Reshaping a nanobody interface on a bacterial peroxiredoxin

The target is a thioredoxin-dependent peroxiredoxin from Ignavibacteria, a member of an enzyme family that reduces peroxides. The site combines hydrophobic strand residues with charged and polar side chains on neighbouring helices and loops. All structures and binding outcomes here are computed, and none has been measured.

Target sequence: MLRIDSPAPDFELQLHNGLRFRLSDQTGQKYVILYFYPRDFTWGCTKEGCLFADHILEIESLDAVLIGINNESVEQHRKFAEKYRFPFALASDPHLEVCHNYRASWLGGKAIRRVTYIIDKNRMIKGIAHHELLIDRHWKHVKRVLVRLREDEALRTYNRKAWNL

Starting nanobody sequence: QVQLVESGGGLVQPGGSLRLSCAASGFTVGSYDMYWVRQAPGKGPEWLSHMAAFSSVTKYTDSVKGRFTISRDNAKNTLYLQMNSLKPDDTAVYYCVASRSSRGKNPYWGQGTQVTVSS

Computed backbone of the complex, before any changes:
């Protein structure tokens, strides 16, 4: 895995919903949660996706974007997201380049680890969860890190406050 | 560079329907938090609906739940508000709003489109 407080590698990937996602475009505005997972439609990967879907409103209210990543096609991701009604996006990394750059691969680079990264608004890694079996720990860690980052952000921007929306 | 242009407003009978469109340029509509906001004469702005960036999650204020539907078409770079069962109280200028924040920070506003619900 990469290290806490190191830069998150930039990338651009096609999403299942017709959009492209570039990590550096989120700088200054969004926390980014990247979860790498081995394969669509498997028991563990379905459980992980459904768990994140159950908490998507909380994630988005904390000013975060959730992206799932593996090497399967945009079309396969679309079918997966449709079947389980995932509201978040799945990104296709068909050559495993992003998976390698995030050190989310094993078996000589042919398999994908179950790893979740939490990336702050400066594109710095602030949380890492690696759990192949304990799926619930991914969400628990994401929530804890996001809440802490939001609290820290609020302290830094205290003197800038606009409730005149 | 960011521009939002609303259209589809007009005069409609109570119980009628309208579909508002918001053509976006200078950014990809699916990559921003998108909102519909209305302002009736003599009232403050009312934030009606939200569609989250990179997500299909939608939210609505209670006054429009079940009657209004926010949607977007990423291929056309356009946001929509389908308004059904319109009431005279829905008379307002309707704005499309874009933000890079789920809290509506630093918003970009369209020019607005007038909706009038009246016999």
């Amino acid at each position: 895995m990469l290290r806490i407080d190191s830069p998150a590698p930039d990338f651009e990937l096609q999403l299942h919903n017709g959009l492209r996602f570039r990590l550096s475009d989120q700088t200054g505005q969004k926390y980014v949660i990247l979860y790498f997972y081995p394969r669509d439609f498997t028991w563990g990967c379905t459980k992980e996706g459904c768990l994140f879907a159950d908490h998507i409103l909380e994630i988005e209210s904390l000013d975060a974007v959730l992206i799932g990543i593996n090497n399967e096609s945009v079309e396969q991701h679309r079918k997966f997201a449709e079947k389980y009604r995932f509201p978040f996006a799945l990104a296709s990394d068909p050559h495993l380049e992003v998976c390698h750059n995030y050190r989310a691969s094993w078996l000589g680079g042919k398999a994908i680890r179950r790893v979740t990264y939490i990336i702050d608004k400066n594109r710095m890694i602030k949380g890492i969860a690696h759990h192949e079996l304990l799926i619930d720990r991914h969400w628990k860690h994401v929530k804890r890190v996001l809440v802490r980052l939001r609290e820290d952000e609020a302290l830094r921007t205290y003197n800038r406050k606009a409730w005149n929306l | 560079q960011v521009q939002l242009v609303e259209s589809g407003g007009g005069l409609v009978q109570p119980g009628g329907s309208l579909r508002l469109s918001c053509a976006a340029s200078g950014f990809t509509v699916g990559s921003y938090d998108m909102y519909w906001v209305r302002q009736a004469p003599g009232k403050g702005p009312e934030w009606l609906s939200h569609m989250a960036a990179f997500s299909s999650v939608t939210k609505y204020t209670d006054s429009v739940k079940g009657r209004f539907t926010i949607s977007r078409d990423n291929a056309k770079n356009t946001l929509y508000l389908q308004m059904n069962s319109l009431k005279p109280d829905d008379t307002a200028v309707y704005y499309c709003v874009a933000s890079r924040s789920s809290r509506g920070k630093n918003p970009y506003w369209g020019q607005g489109t007038q909706v009038t619900v009246s016999s």

Numbering runs sequentially along each chain, without an antibody scheme. The nanobody's CDR2 loop meets the target's Leu15, Leu19, Phe21, Val65 and the region around Glu60 and Pro87. CDR1 reaches target Lys30, and CDR3 lies against Gln29 and Asp63. Each round makes changes to the nanobody and compares the result with the parent, the best design so far.

Round 1 tries Ala53Trp + Ser55Lys, and predicted binding is sharply reduced. In the parent, Ala53 grazes target Lys30, while Ser55 hydrogen-bonds to target Glu60 and the Pro87 backbone. The variant has no reliable pose. These large side chains may crowd a closely fitted CDR2, and lysine is probably too long to reproduce serine's bonds.

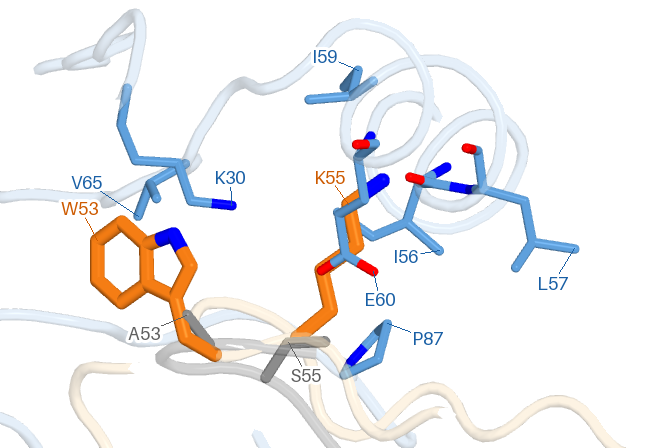
Ala53Trp + Ser55Lys overlaid on the parent's pose near target Lys30, Glu60 and Pro87, with old side chains gray, new ones orange and target residues blue. Here and below, any dashes link polar atoms that lie close in one sampled model; the text follows the consensus of the predictions, so the two can differ.

With Ser56Gly + Lys105His in round 2, the nanobody is predicted to bind far worse. Position 56 loses its backbone hydrogen bond to target Pro87, and position 105 its salt bridge to target Glu153. Ser55 also releases the Pro87 backbone, although Phe54 gains a backbone bond to target Asn17. Glycine may loosen the loop, while histidine is shorter than lysine and mostly uncharged.

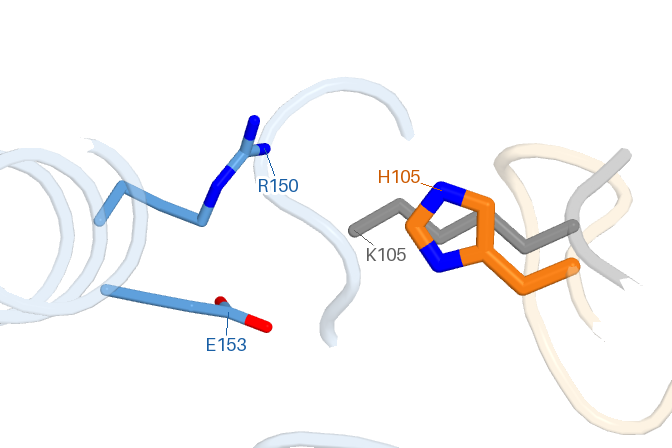
Lys105His beside target Arg150 and Glu153.

Round 3, Gly30Met + Ser56Leu, underperforms in silico. Gly30 only brushes target Leu19, whereas Met30 packs against both Leu19 and Asn17. Leu56 keeps the backbone bond to target Pro87 and adds packing against it. These added contacts do not explain the decline.

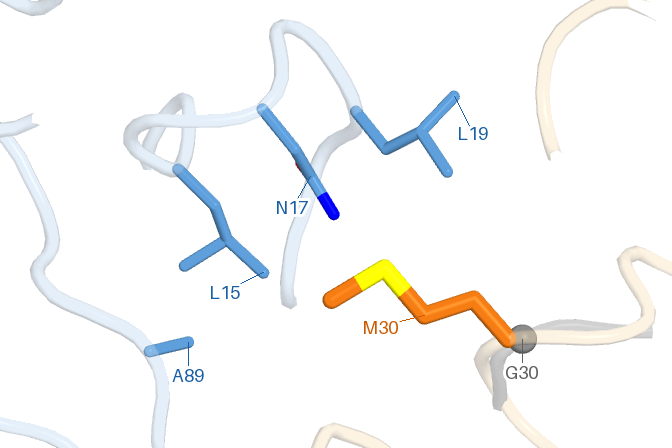
Gly30Met with target Leu15, Asn17 and Leu19.

Phe54Ile + Pro107Tyr, in round 4, is much less likely to bind, by the model. The parent's Phe54 rests on the hydrophobic patch of target Leu15, Leu19, Phe21 and Val65, while Pro107 makes no lasting contact. The variant cannot be placed with confidence. Isoleucine branches near the backbone and may fit the patch poorly, or losing proline may alter the shape of CDR3.

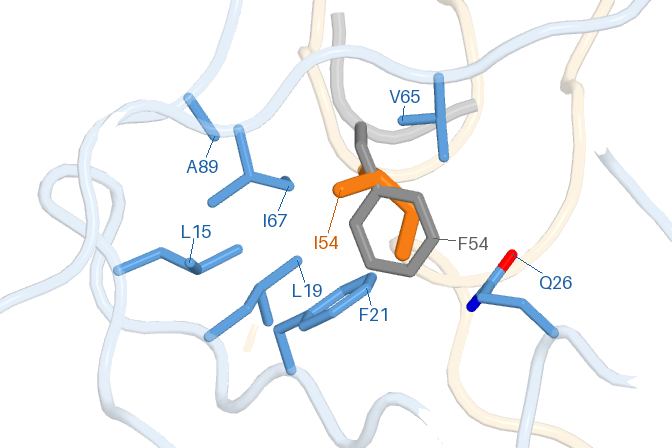
Phe54Ile among target Leu15, Leu19, Phe21 and Val65.

Round 5 introduces Val57Trp + Ser102Gln, and predicted binding is essentially unchanged. Trp57 keeps valine's packing on target Ile56, Leu57 and Glu60 but leaves Pro87. Gln102 trades serine's side-chain hydrogen bond to target Asp63 for one to Glu60, keeping the bonds that involve backbone atoms. Elsewhere, Ser55 loses Glu60, Phe54 bonds to target Asn17, and Asp33 nears the like charges of Glu60 and Asp63. Both positions seem to have room for larger residues, but the parent stays.

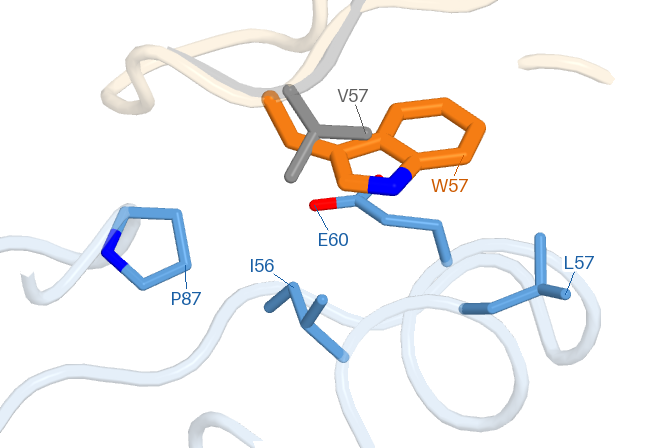
Val57Trp against target Ile56, Leu57, Glu60 and Pro87.

In round 6, Asp33Tyr + Arg103Thr is predicted to bind much more weakly, and no dependable pose emerges. Threonine removes a positive charge that sat close to target Arg150, which should be welcome. Tyrosine, however, cannot form Asp33's salt bridge with target Lys30. That loss is a plausible cause, though the pair leaves it unproven.

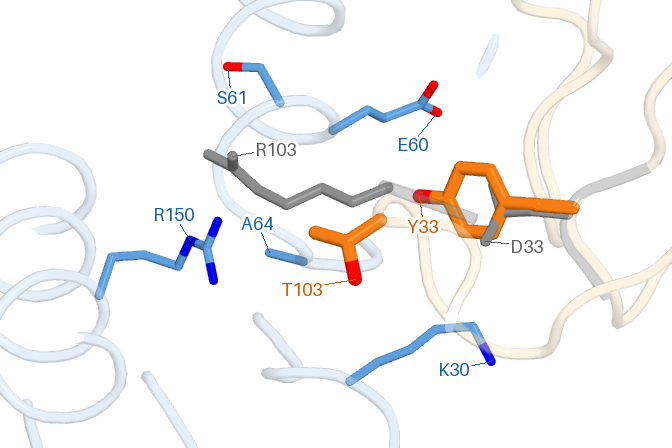
Asp33Tyr + Arg103Thr near target Lys30, Glu60 and Arg150.

Ala52Val + Arg100Asn follows in round 7, and predicted binding falls steeply. In the parent, Ala52 lightly touches target Glu60, and Arg100 lies along target Gln29 and hydrogen-bonds to the Asp25 backbone. The model finds no convincing complex for the variant. Asparagine probably lacks arginine's reach, and valine may be cramped at position 52.

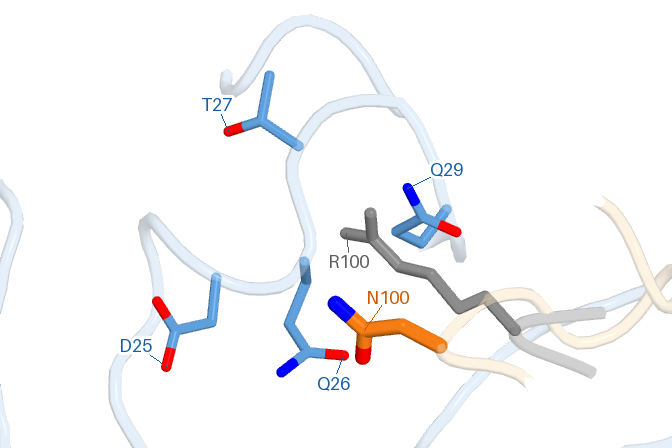
Arg100Asn with target Asp25, Gln26 and Gln29.

Round 8 tests Ala52Glu + Ser101Gln, which also underperforms badly in silico. The parent's Ser101 skims target Gln29, Lys30 and Asp63, but the variant's placement is too uncertain to show new contacts. Glu52 would bring negative charge toward target Glu60, and either larger side chain could crowd the interface.

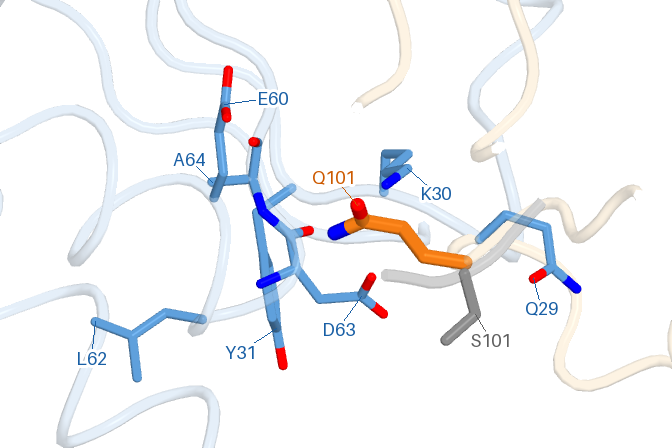
Ser101Gln overlaid on the parent's pose near target Gln29, Lys30 and Asp63.

For Asp33Leu + Ala53Met in round 9, predicted binding is reduced. Leu33 hardly meets target Lys30, so the salt bridge is gone, while Met53 goes beyond alanine's slight touch to pack on Lys30 and Val65. His50 gains a hydrogen bond to target Glu60, but Ser55 loses its bonds to Glu60 and Pro87, and Val57 leaves target Leu57. The new packing apparently fails to repay the polar losses.

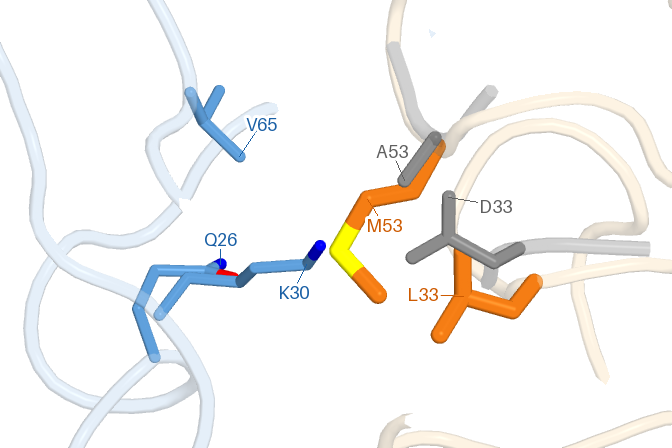
Asp33Leu + Ala53Met beside target Gln26, Lys30 and Val65.

Round 10 makes Arg100Gly + Ser101His, and the design is predicted to bind worse. Gly100 loses the bond to target Asp25 and scarcely reaches Gln29, although His101 gains a backbone hydrogen bond to Gln29. The pose shifts, Ser102 loses its side-chain bond to target Asp63, and Arg103 moves away from target Arg150. As round 7 also suggests, Arg100 may help hold CDR3 in place.

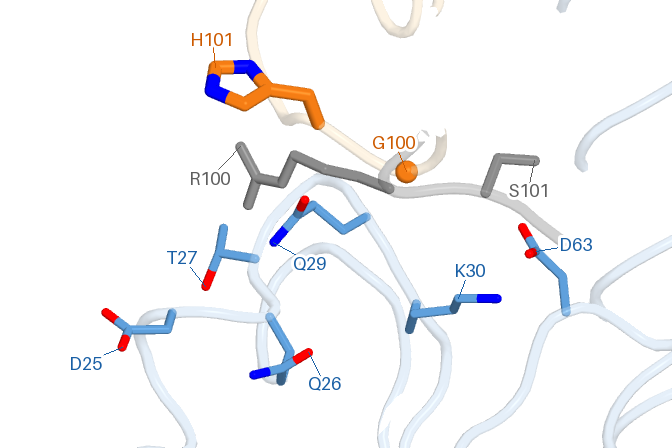
Arg100Gly + Ser101His near target Asp25, Gln29, Lys30 and Asp63.

Phe54Met + Arg103Leu, in round 11, is less likely to bind, by the model. Met54 retains target Leu19 and Phe21 but gives up Leu15 and Val65, and framework Asn74 comes off Leu19. Leu103 replaces the repulsion from target Arg150 with packing on Asp63, to which Ser101 now hydrogen-bonds. Poorer hydrophobic coverage may outweigh those gains.

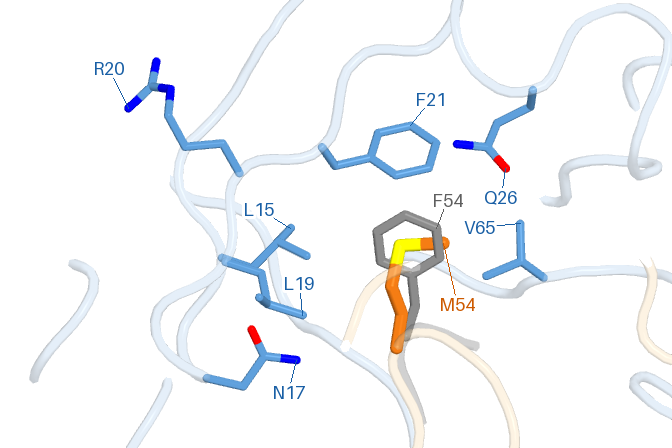
Phe54Met among target Leu15, Leu19, Phe21 and Val65.

Round 12 combines Phe54Ser + Val57Tyr, and predicted binding is greatly reduced, with no trustworthy pose. Small, polar serine cannot cover the patch that phenylalanine occupied. Tyrosine might disturb valine's packing around target Ile56 and Pro87, but tryptophan was tolerated there in round 5, so Ser54 is the likelier cause.

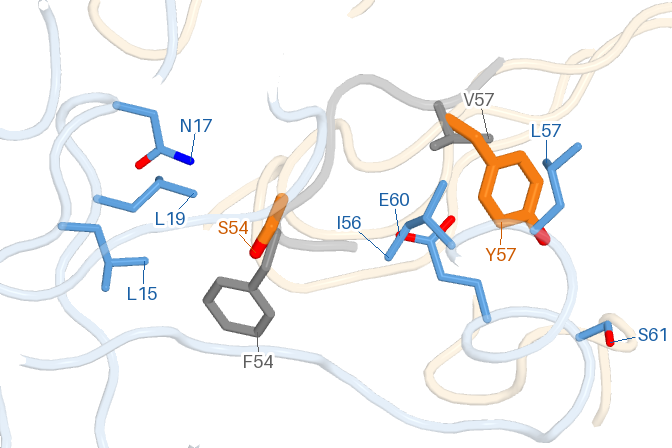
Phe54Ser + Val57Tyr overlaid on the parent's pose near target Leu15, Leu19, Ile56 and Glu60.

In round 13, Ser102Tyr + Arg103Tyr is predicted to bind more tightly. Tyr102 keeps the backbone hydrogen bond to target Asp63 and exchanges serine's other bonds for packing on Glu60, Ser61 and Asp63. Tyr103 sheds the repulsion from target Arg150 and hydrogen-bonds to the Ser61 backbone, while Asn74 gains a bond to the backbone of target Asn17. Tyrosine's broad ring and polar tip plausibly suit this exposed helix end. Charge removal alone may not account for it, since the pairs containing Thr103 and Leu103 fared poorly. Both tyrosines enter the new parent.

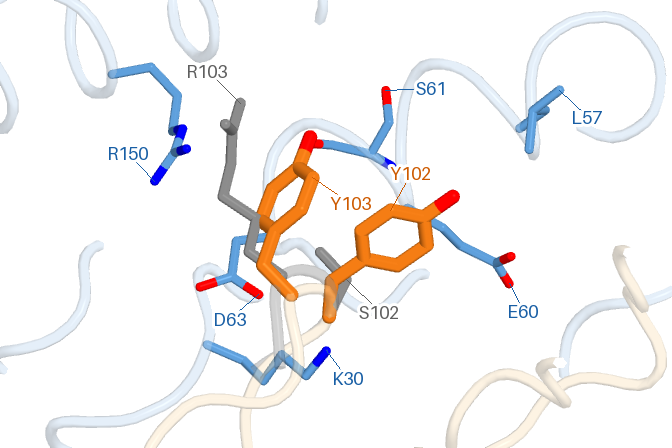
Ser102Tyr + Arg103Tyr with target Glu60, Ser61, Asp63 and Arg150.

Round 14 applies Phe54Leu + Val57Gly, and the result is predicted to bind far more weakly. In this parent, Phe54 touches target Gln26 as well as the hydrophobic patch, but Leu54 reaches only Phe21 and Val65. Gly57 gives up valine's packing on target Ile56 and Glu60 and merely grazes Pro87. Although Ala52 now packs on Glu60, CDR2 loses nonpolar contact at both changed positions.

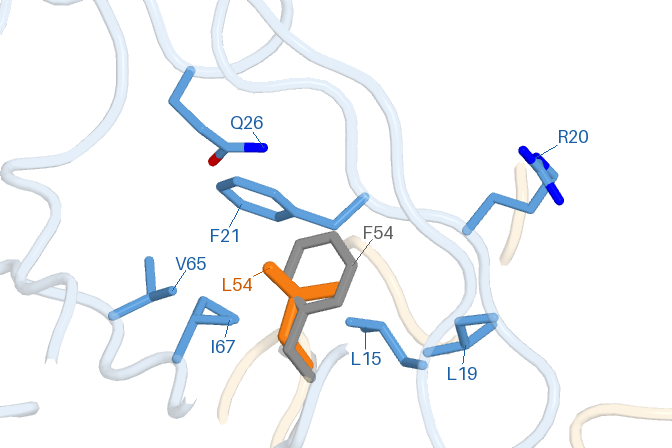
Phe54Leu with target Leu15, Leu19, Phe21, Gln26 and Val65.

Gly30Trp + Arg100Trp, in round 15, is far less likely to bind, by the model, and yields no credible pose. Trp30 adds great bulk where glycine just met target Leu19. Trp100 probably cannot imitate the long, flexible arginine that runs past target Gln29 to Asp25.

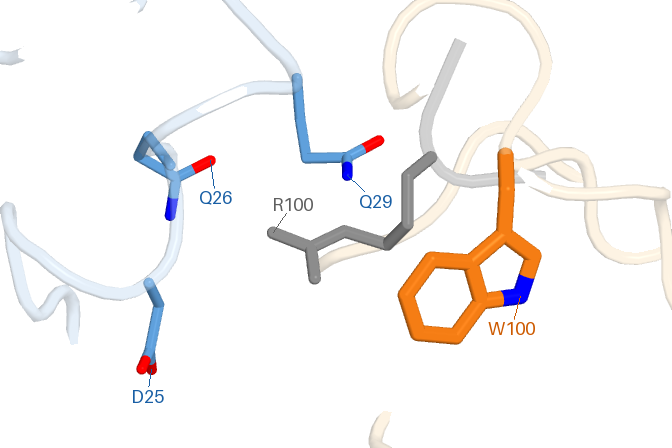
Arg100Trp overlaid on the parent's pose near target Asp25, Gln26 and Gln29.

Round 16 pairs Phe54Leu + Ser101Asp, and predicted binding is improved. Leu54 again packs only on target Phe21 and Val65. Where Ser101 brushed target Lys30 and Asp63, Asp101 sits near the like charge of Asp63, as Asp33 now does too. These contacts do not explain the gain, and neither change can be credited alone. Because Leu54 also appears in round 14, the comparison points to Val57Gly as the likelier liability there. Both changes are kept.

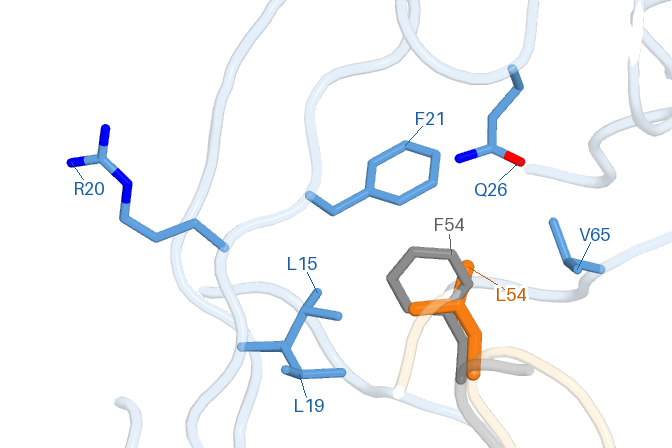
Phe54Leu beside target Phe21 and Val65, with Leu15, Leu19 and Gln26 also drawn.

The best design therefore carries Phe54Leu + Ser101Asp + Ser102Tyr + Arg103Tyr. It outperforms the starting nanobody in silico, and its interface is modelled with confidence.

Final nanobody sequence: QVQLVESGGGLVQPGGSLRLSCAASGFTVGSYDMYWVRQAPGKGPEWLSHMAALSSVTKYTDSVKGRFTISRDNAKNTLYLQMNSLKPDDTAVYYCVASRDYYGKNPYWGQGTQVTVSS

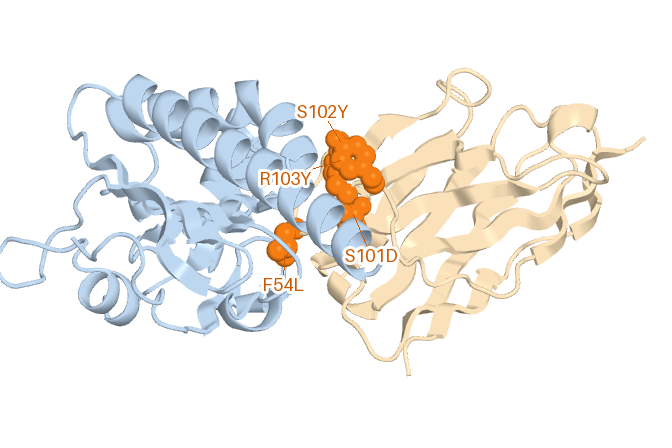
The whole final complex, with the target pale blue, the nanobody pale orange and side chains that differ from the start as orange spheres.

Since every change came with a partner, preferences at single positions remain inferences. In CDR2, the predictions favor leucine or phenylalanine at 54 against target Phe21 and Val65, and a nonpolar side chain such as valine at 57 against target Ile56, Glu60 and Pro87. Between them, Ser55 and Ser56 supply hydrogen bonds to the Pro87 backbone, and Ser55 also reaches Glu60. The predictions further favor Asp33 opposite target Lys30, Arg100 extending to target Asp25 and Gln29, and tyrosines at 102 and 103 around target Ser61. Asp101 is accepted alongside Leu54, for reasons that remain unclear.

The predictions argue against added bulk at nanobody positions 30, 52 and 53, glycine at 56 or 57, and serine, isoleucine or methionine at 54. Replacing Asp33 or Arg100 is also best avoided, as every design that does so is predicted to bind worse than its parent.